Scientist: The target is a pyridoxamine 5'-phosphate oxidase from Acidimicrobiales, possibly just one domain: MSIEVPISQLPDELARREFGYLVTVGDDARAHVIALRTRVVRGADGAVVLRFETGSGRASRNVAGRPTVTVVFPPVELPHTEAGDMTLIVDGVARIADGSIDDALDVTPTWAVLHRAAPPLDPPSTSPSSSSSPS

The starting binder is an antibody Fv: VH: EVQLLESGGGLVQPGGSLRLSCAASGLTISSYYTTWVRQAPGKGLEWVSGISGGRGSTYYADSVKGRFTISRDNSKNTLYLQMNSLRAEDTAVYYCAKEGLGGRRLAYWGQGTLVTVSS VL: DIQMTQSPSSLSASVGDRVTITCRSSQGISYSLAWYQQKPEKAPQSLIYAASFLQSGVPSRFSGSGSGTDFTLTISNLQPEDFATYYCQQYYGRVYTFGGGTKVEIK

The two are predicted to dock like this:
Amino acid sequence: MSIEVPISQLPDELARREFGYLVTVGDDARAHVIALRTRVVRGADGAVVLRFETGSGRASRNVAGRPTVTVVFPPVELPHTEAGDMTLIVDGVARIADGSIDDALDVTPTWAVLHRAAPPLDPPSTSPSSSSSPS
Amino acid sequence: EVQLLESGGGLVQPGGSLRLSCAASGLTISSYYTTWVRQAPGKGLEWVSGISGGRGSTYYADSVKGRFTISRDNSKNTLYLQMNSLRAEDTAVYYCAKEGLGGRRLAYWGQGTLVTVSS
Amino acid sequence: DIQMTQSPSSLSASVGDRVTITCRSSQGISYSLAWYQQKPEKAPQSLIYAASFLQSGVPSRFSGSGSGTDFTLTISNLQPEDFATYYCQQYYGRVYTFGGGTKVEIK
Repeated sequence: MSIEVPISQLPDELARREFGYLVTVGDDARAHVIALRTRVVRGADGAVVLRFETGSGRASRNVAGRPTVTVVFPPVELPHTEAGDMTLIVDGVARIADGSIDDALDVTPTWAVLHRAAPPLDPPSTSPSSSSSPS
Repeated sequence: EVQLLESGGGLVQPGGSLRLSCAASGLTISSYYTTWVRQAPGKGLEWVSGISGGRGSTYYADSVKGRFTISRDNSKNTLYLQMNSLRAEDTAVYYCAKEGLGGRRLAYWGQGTLVTVSS
Repeated sequence: DIQMTQSPSSLSASVGDRVTITCRSSQGISYSLAWYQQKPEKAPQSLIYAASFLQSGVPSRFSGSGSGTDFTLTISNLQPEDFATYYCQQYYGRVYTFGGGTKVEIK
């Protein structure tokens, strides 16, 4: 199950998500994944920007050669959600933040989705509330 | 464009009942958290009630719990507030307001409908 | 419920002034804070969301800042159309709450 998230709504989606997994890819085609606290900042012209303080030279080197990245935010409990908690997946373009040696990356989001694996099929039941059709 | 239009306000005696409606266009209200917010004359804003998208979980301010019922009719794309056992302090302009995906800020507001409760 | 304390309750200012309005929550709300503008006999209008992001169509002389418990709305170069009442609102919890409002009046 996937629900596209408009970029302008990302600050609200991120307000309760303490950290995310930043995925970068180097020339060896290997994903480098690190867990980082995320700060939502207002960039130039009011754009939504995600700032990560990586402390990782590998993330910076990967971004220098391949700036397209993905950030995966684990599910969190949100008020008023009917579908339960979902993973937030954000694709974006990263760059090394101004004045940073290799401690901070700014990610400009390009696409975002809420995602959850399909529920498993239930076996048939005698309860009216648990009946389901396999497909 | 999103539009929200309230109706059903009027003059009612204490203890009486009234049903407010909010007709929505430019959105499907069953997909979003929608709310009622009221403002007594010369006073600030007070959240009254909300209903979630999807299955429609309902939430109420303590001041109206047990007396007011929020509901929606998806076929008419309309939000309702059933107000029973009305009191003088319920006198206010009632706004409906809508949140975006994920149920957050109140981005869109109707123009409001006046409810006056007096003997 | 999360209480929102807004100050000042009113202020007088002249066109061209810079004004600052503050809002404090009784507990941490991250940046789940909105600002609304309301003119007399009109519905509130969304101004700022997520503490610092301008709603589409809002002039850049409006800015917001803060996180956690302390938040600020700033209006630079106050214009005649900016004389209105301003409300903050938390949307962190299931129950929303508003600040008491700040009326900005012509000096």

Where do they meet?

Colleague: The light chain (LC) covers a target helix running from Ser8 to Ala15, the adjoining Arg16, and strand residues Val40, Arg42 and Val48. The heavy chain (HC) reaches Ile3 and Glu82. Both touch Asp12 in the helix and His80 in a loop. Antibody residues carry HC or LC and are numbered sequentially along each chain; unprefixed residues are the target's.

All structures and binding effects here are computed, with no experimental test. Each mutant is compared with the template, the best design so far.

Scientist: What happens with HC Tyr33 to Lys plus HC Leu101 to Ile?

Colleague: Predicted binding is much weaker. In the template, HC Tyr33 rests against His80 and HC Leu101 against Ile3, but the mutant has no reliable placement. Losing the aromatic ring may matter, though the swaps can't be separated.

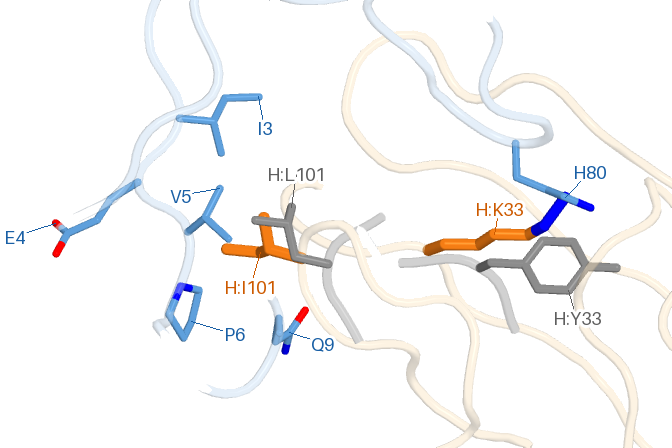
HC Tyr33 to Lys and HC Leu101 to Ile near His80 and Ile3, with old side chains gray, new ones orange and target residues blue. Throughout, dashed lines are the polar contacts of just the one model drawn; the description keeps to bonds found in a majority of the models.

Scientist: And LC Arg94 to Tyr with LC Tyr96 to Phe?

Colleague: The modelled interface deteriorates sharply. Both CDR-L3 residues originally touch His80, and LC Arg94 also contacts Pro79 and hydrogen-bonds to His80 through its backbone. The mutant's position is too uncertain to say what survives.

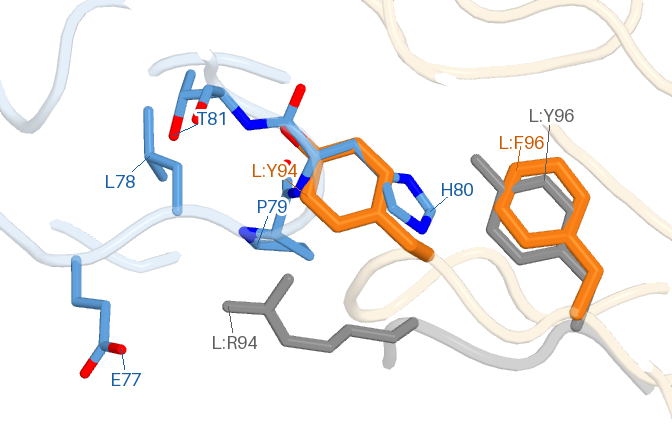
LC Arg94 to Tyr and LC Tyr96 to Phe, overlaid near Pro79 and His80.

Scientist: What about LC Arg94 to Tyr alone?

Colleague: Predicted binding is again far weaker, with no dependable pose, so this swap is damaging by itself. A rigid, neutral ring may fit beside the His80 loop less well than a flexible, positive chain.

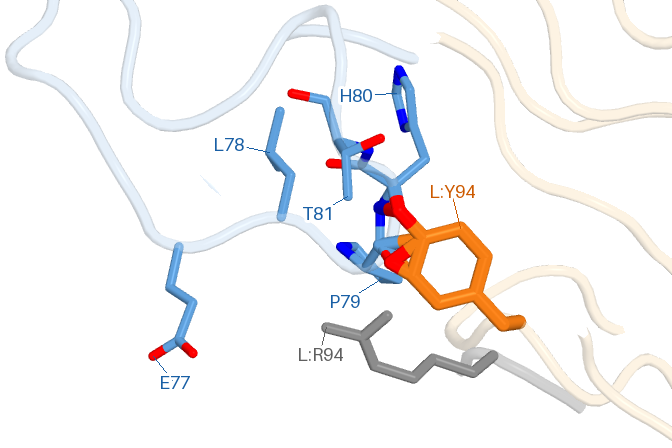
LC Arg94 to Tyr beside Pro79 and His80.

Scientist: How does HC Gly56 to His fare?

Colleague: The modelled interface deteriorates. Either residue only grazes Glu82, but neighbouring HC Arg55 loses its salt bridge to Glu82, and HC Leu101 leaves Ile3. Glycine may permit a CDR-H2 shape that histidine disturbs.

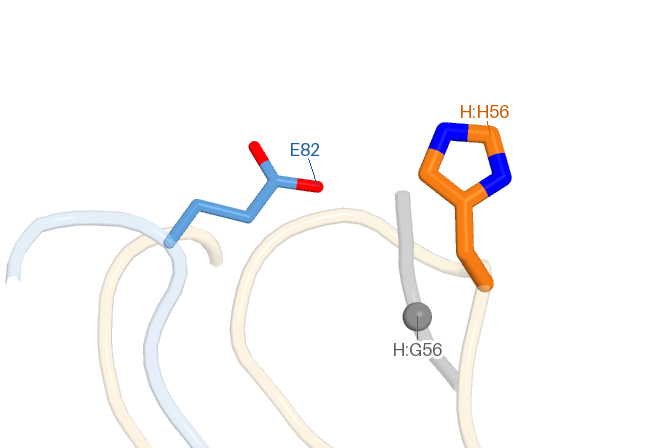
HC Gly56 to His, overlaid near Glu82.

Scientist: And HC Ser52 to Asp?

Colleague: That makes predicted binding much weaker. The serine hydrogen-bonds to Glu82, whereas the mutant can't be placed with confidence. Putting one carboxylate beside another probably causes repulsion.

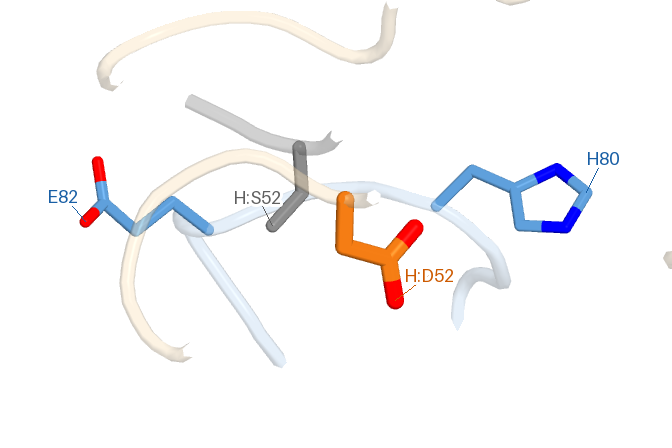
HC Ser52 to Asp near His80 and Glu82.

Scientist: What about HC Arg55 to Lys with HC Leu101 to Ser?

Colleague: Predicted binding is weaker, and the pose is uncertain. HC Arg55 offers Glu82 a salt bridge, packing and a backbone hydrogen bond. Lysine keeps the charge but lacks arginine's broad bonding group, while serine gives up the hydrophobic bulk facing Ile3. Either could be responsible.

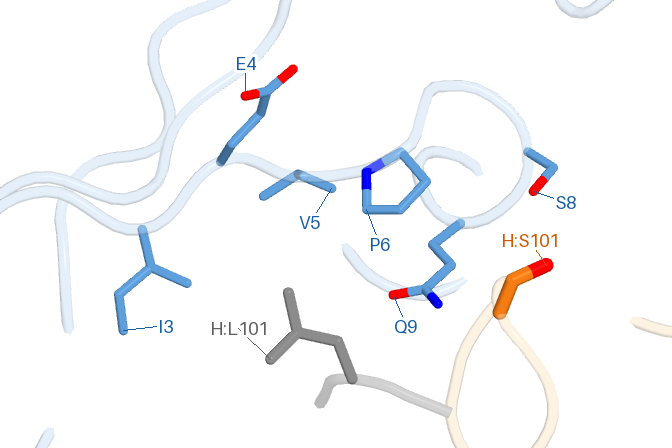
HC Leu101 to Ser, overlaid near Ile3 and Gln9.

Scientist: Suppose we combine LC Ser32 to Leu and LC Arg94 to Lys?

Colleague: The modelled interface improves, and this mutant becomes the template. Leucine packs against Ala15, which serine hardly reached, and LC Tyr49 gains packing on Ser8. Lysine keeps the backbone bond to His80 but loses arginine's packing there and on Pro79. Covering Ala15's methyl group plausibly helps, although neither swap is isolated.

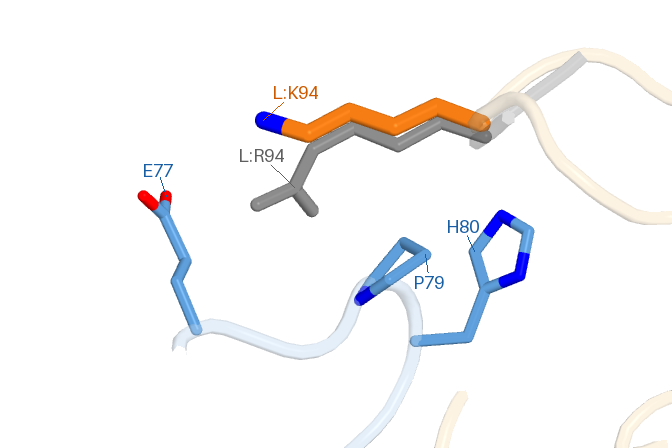
LC Arg94 to Lys near Glu77, Pro79 and His80.

Scientist: What follows from HC Arg105 to Lys plus LC Ala50 to Asn?

Colleague: A large deterioration in the modelled interface, leaving no trustworthy pose. HC Arg105 forms a salt bridge with Asp12, and LC Ala50 just brushes Pro11 and Asp12. Lysine might pair less well, or asparagine might crowd the helix.

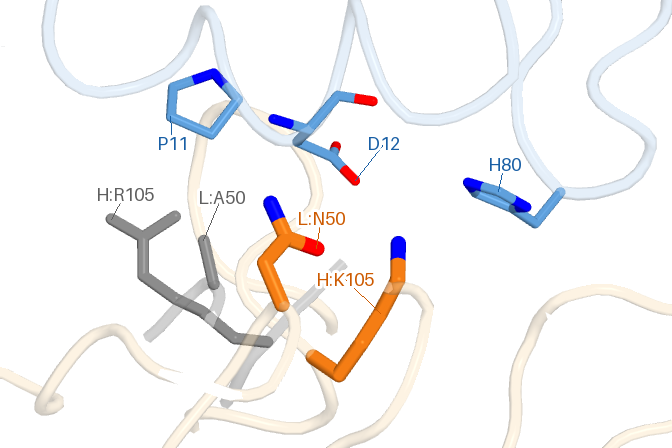
HC Arg105 to Lys and LC Ala50 to Asn near Pro11 and Asp12.

Scientist: And LC Tyr49 to Phe with LC Val95 to Thr?

Colleague: Predicted binding weakens. LC Tyr49, a framework residue, packs against Ser8 and hydrogen-bonds to its backbone; phenylalanine only skims Ser8 and Asp12. LC position 95 scarcely touches His80 either way. The missing tyrosine hydroxyl is the likelier cause, though that is an inference.

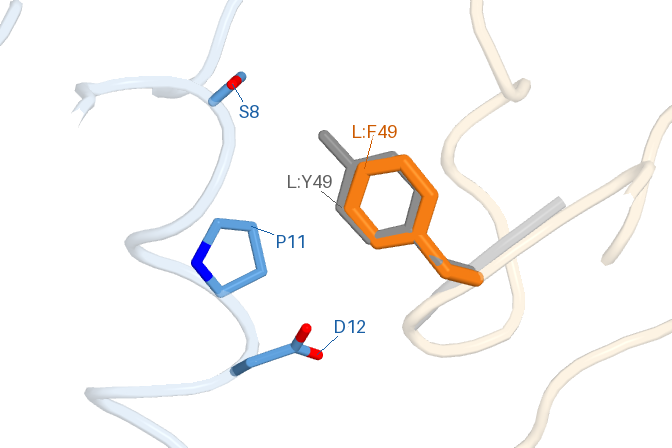
LC Tyr49 to Phe near Ser8, Pro11 and Asp12.

Scientist: What does HC Ser57 to Thr do?

Colleague: The modelled interface is about as good as before, so the template stays. Serine's hydrogen bond to Glu82 disappears and threonine finds no steady partner, while HC Ser52 gains packing on His80. That bond seems dispensable, or the new contact offsets it.

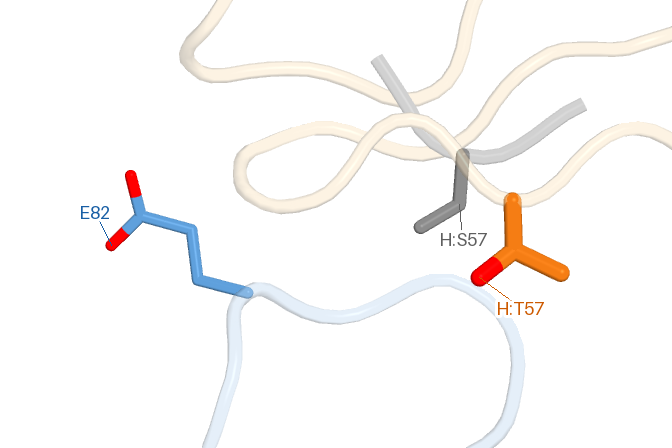
HC Ser57 to Thr near Glu82.

Scientist: And LC Ser52 to Phe?

Colleague: Predicted binding is stronger, and the swap joins the template. Serine in this CDR-L2 position hardly reaches Arg42, but phenylalanine lies against it. An aromatic face suits arginine's long chain and flat, charged tip, which probably explains the gain.

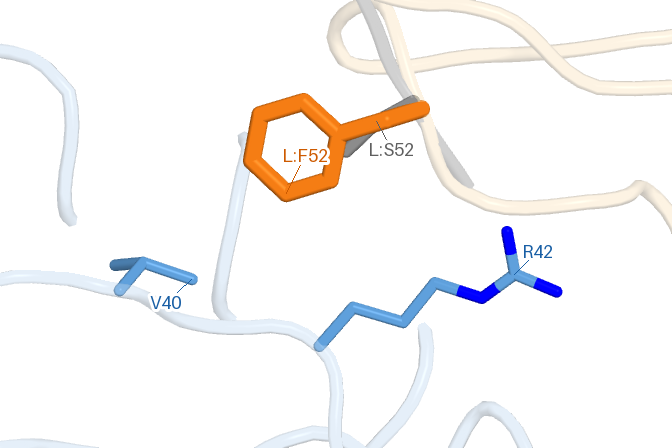
LC Ser52 to Phe near Val40 and Arg42.

Scientist: How about HC Arg105 to Trp with LC Gly93 to Lys?

Colleague: The modelled interface deteriorates badly, and no convincing pose emerges. Tryptophan cannot replace the salt bridge to Asp12. Lysine also adds bulk and positive charge where glycine sits lightly against Arg16, Pro79 and His80, so both swaps are suspects.

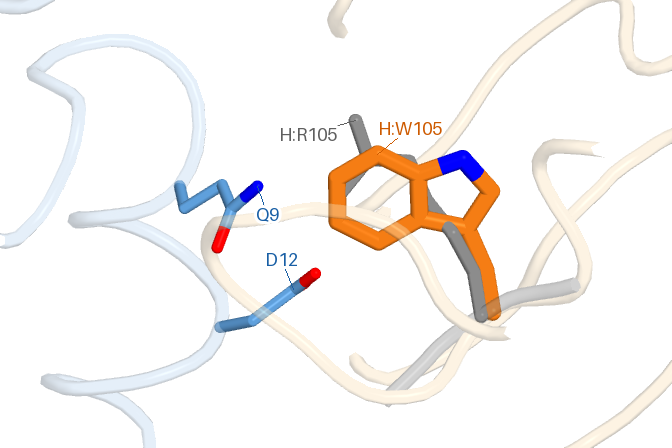
HC Arg105 to Trp, overlaid near Gln9 and Asp12.

Scientist: What about LC Phe52 to Ser with LC Tyr92 to Asp?

Colleague: Predicted binding is weaker. Aspartate keeps the backbone bond to Arg16 and trades packing for a salt bridge, while serine gives up the packing on Arg42. Elsewhere, HC Arg104 gains a bond to Asp12's backbone and HC Ser57 loses its bond to Glu82. Undoing the helpful phenylalanine may explain the decline; the new salt bridge doesn't make up for the losses.

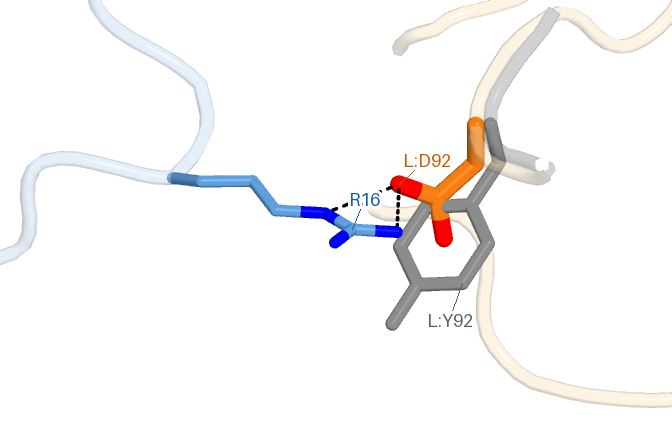
LC Tyr92 to Asp beside Arg16.

Scientist: And HC Tyr33 to His with LC Phe52 to Ile?

Colleague: The modelled interface deteriorates. In this template HC Tyr33 both packs against and hydrogen-bonds to His80; histidine still packs, but bonds to that residue's backbone. Isoleucine replaces the packing on Arg42 with a bond from its own backbone. This fits a preference for an aromatic ring at Arg42, though the HC swap may contribute.

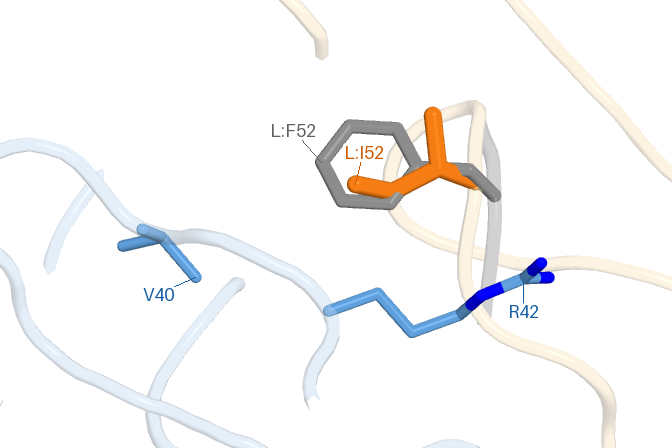
LC Phe52 to Ile near Val40 and Arg42.

Scientist: What comes of HC Tyr59 to Phe plus LC Tyr92 to Trp?

Colleague: Stronger predicted binding, and both swaps enter the template. Phenylalanine still packs against His80, and tryptophan keeps the packing and backbone bond at Arg16. Meanwhile, HC Arg55's packing on Glu82 and HC Ser57's bond to it are lost. The contacts don't explain the gain, although tryptophan's larger ring might cover Arg16 better.

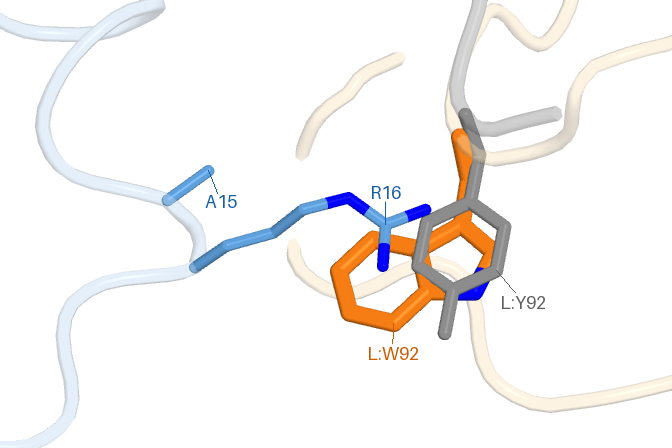
LC Tyr92 to Trp near Ala15 and Arg16.

Scientist: And HC Arg104 to Val with LC Tyr91 to Asp?

Colleague: Predicted binding becomes far weaker, with no settled placement. Both original residues pack against Asp12, and the tyrosine also hydrogen-bonds to it. Removing a positive charge and adding a negative one probably makes the surroundings hostile to Asp12.

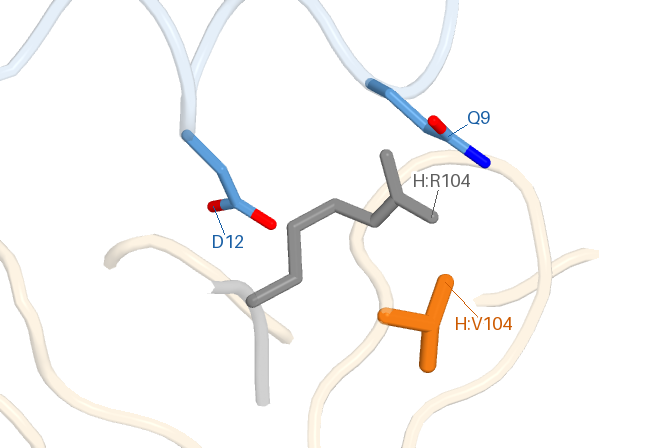
HC Arg104 to Val, overlaid near Gln9 and Asp12.

Scientist: What about HC Gly102 to Leu?

Colleague: Predicted binding is essentially unchanged, so the template keeps glycine, which just brushes Glu13. Leucine packs against Glu13 and Leu114, and HC Arg55 regains its packing on Glu82, yet these extra contacts bring no clear benefit.

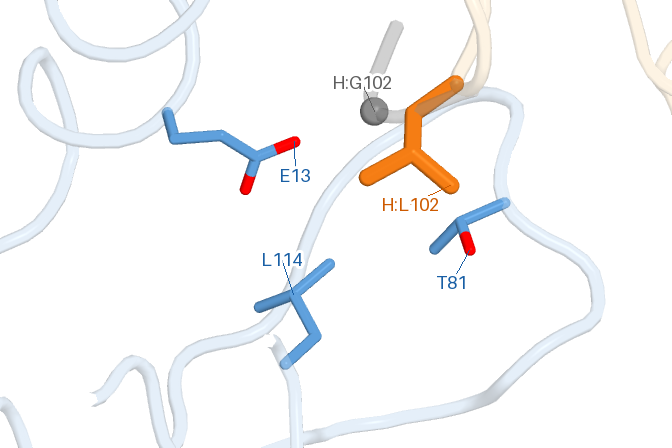
HC Gly102 to Leu near Glu13, Thr81 and Leu114.

Scientist: Which design comes out best overall?

Colleague: The one carrying HC Tyr59 to Phe, LC Ser32 to Leu, LC Ser52 to Phe, LC Tyr92 to Trp and LC Arg94 to Lys. Its predicted binding is much stronger than the start's, with moderate confidence in the interface. Its sequence is: VH: EVQLLESGGGLVQPGGSLRLSCAASGLTISSYYTTWVRQAPGKGLEWVSGISGGRGSTFYADSVKGRFTISRDNSKNTLYLQMNSLRAEDTAVYYCAKEGLGGRRLAYWGQGTLVTVSS VL: DIQMTQSPSSLSASVGDRVTITCRSSQGISYLLAWYQQKPEKAPQSLIYAAFFLQSGVPSRFSGSGSGTDFTLTISNLQPEDFATYYCQQYWGKVYTFGGGTKVEIK

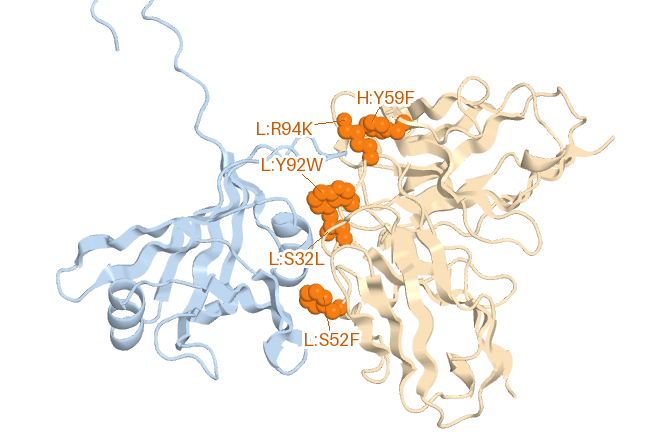
The whole final complex, with the target pale blue, the binder pale orange and side chains that differ from the start as orange spheres.

Scientist: So what does this target want from a binder?

Colleague: The predictions favor positive and hydrogen-bonding partners for its acidic residues: HC Arg104, HC Arg105 and LC Tyr91 around Asp12, and HC Arg55 at Glu82. They favor aromatic rings against its arginines, with LC Phe52 and LC Phe53 at Arg42 and LC Trp92 at Arg16. Of the retained swaps, only the one to LC Phe52 shows its benefit alone.

Along the helix, the preferred design hydrogen-bonds to the target's backbone through LC Tyr31 and LC Tyr49, and covers Ala15 with LC Leu32. It surrounds His80 with the rings of HC Tyr33, HC Phe59 and LC Tyr96, beside a flexible, positive LC Lys94.

The predictions argue against tyrosine at LC 94, histidine in place of HC Gly56, and acidic side chains facing Glu82 or, on paired evidence, Asp12. Replacing the arginines that meet those two acids also looks risky, even with lysine, though each such swap comes with another.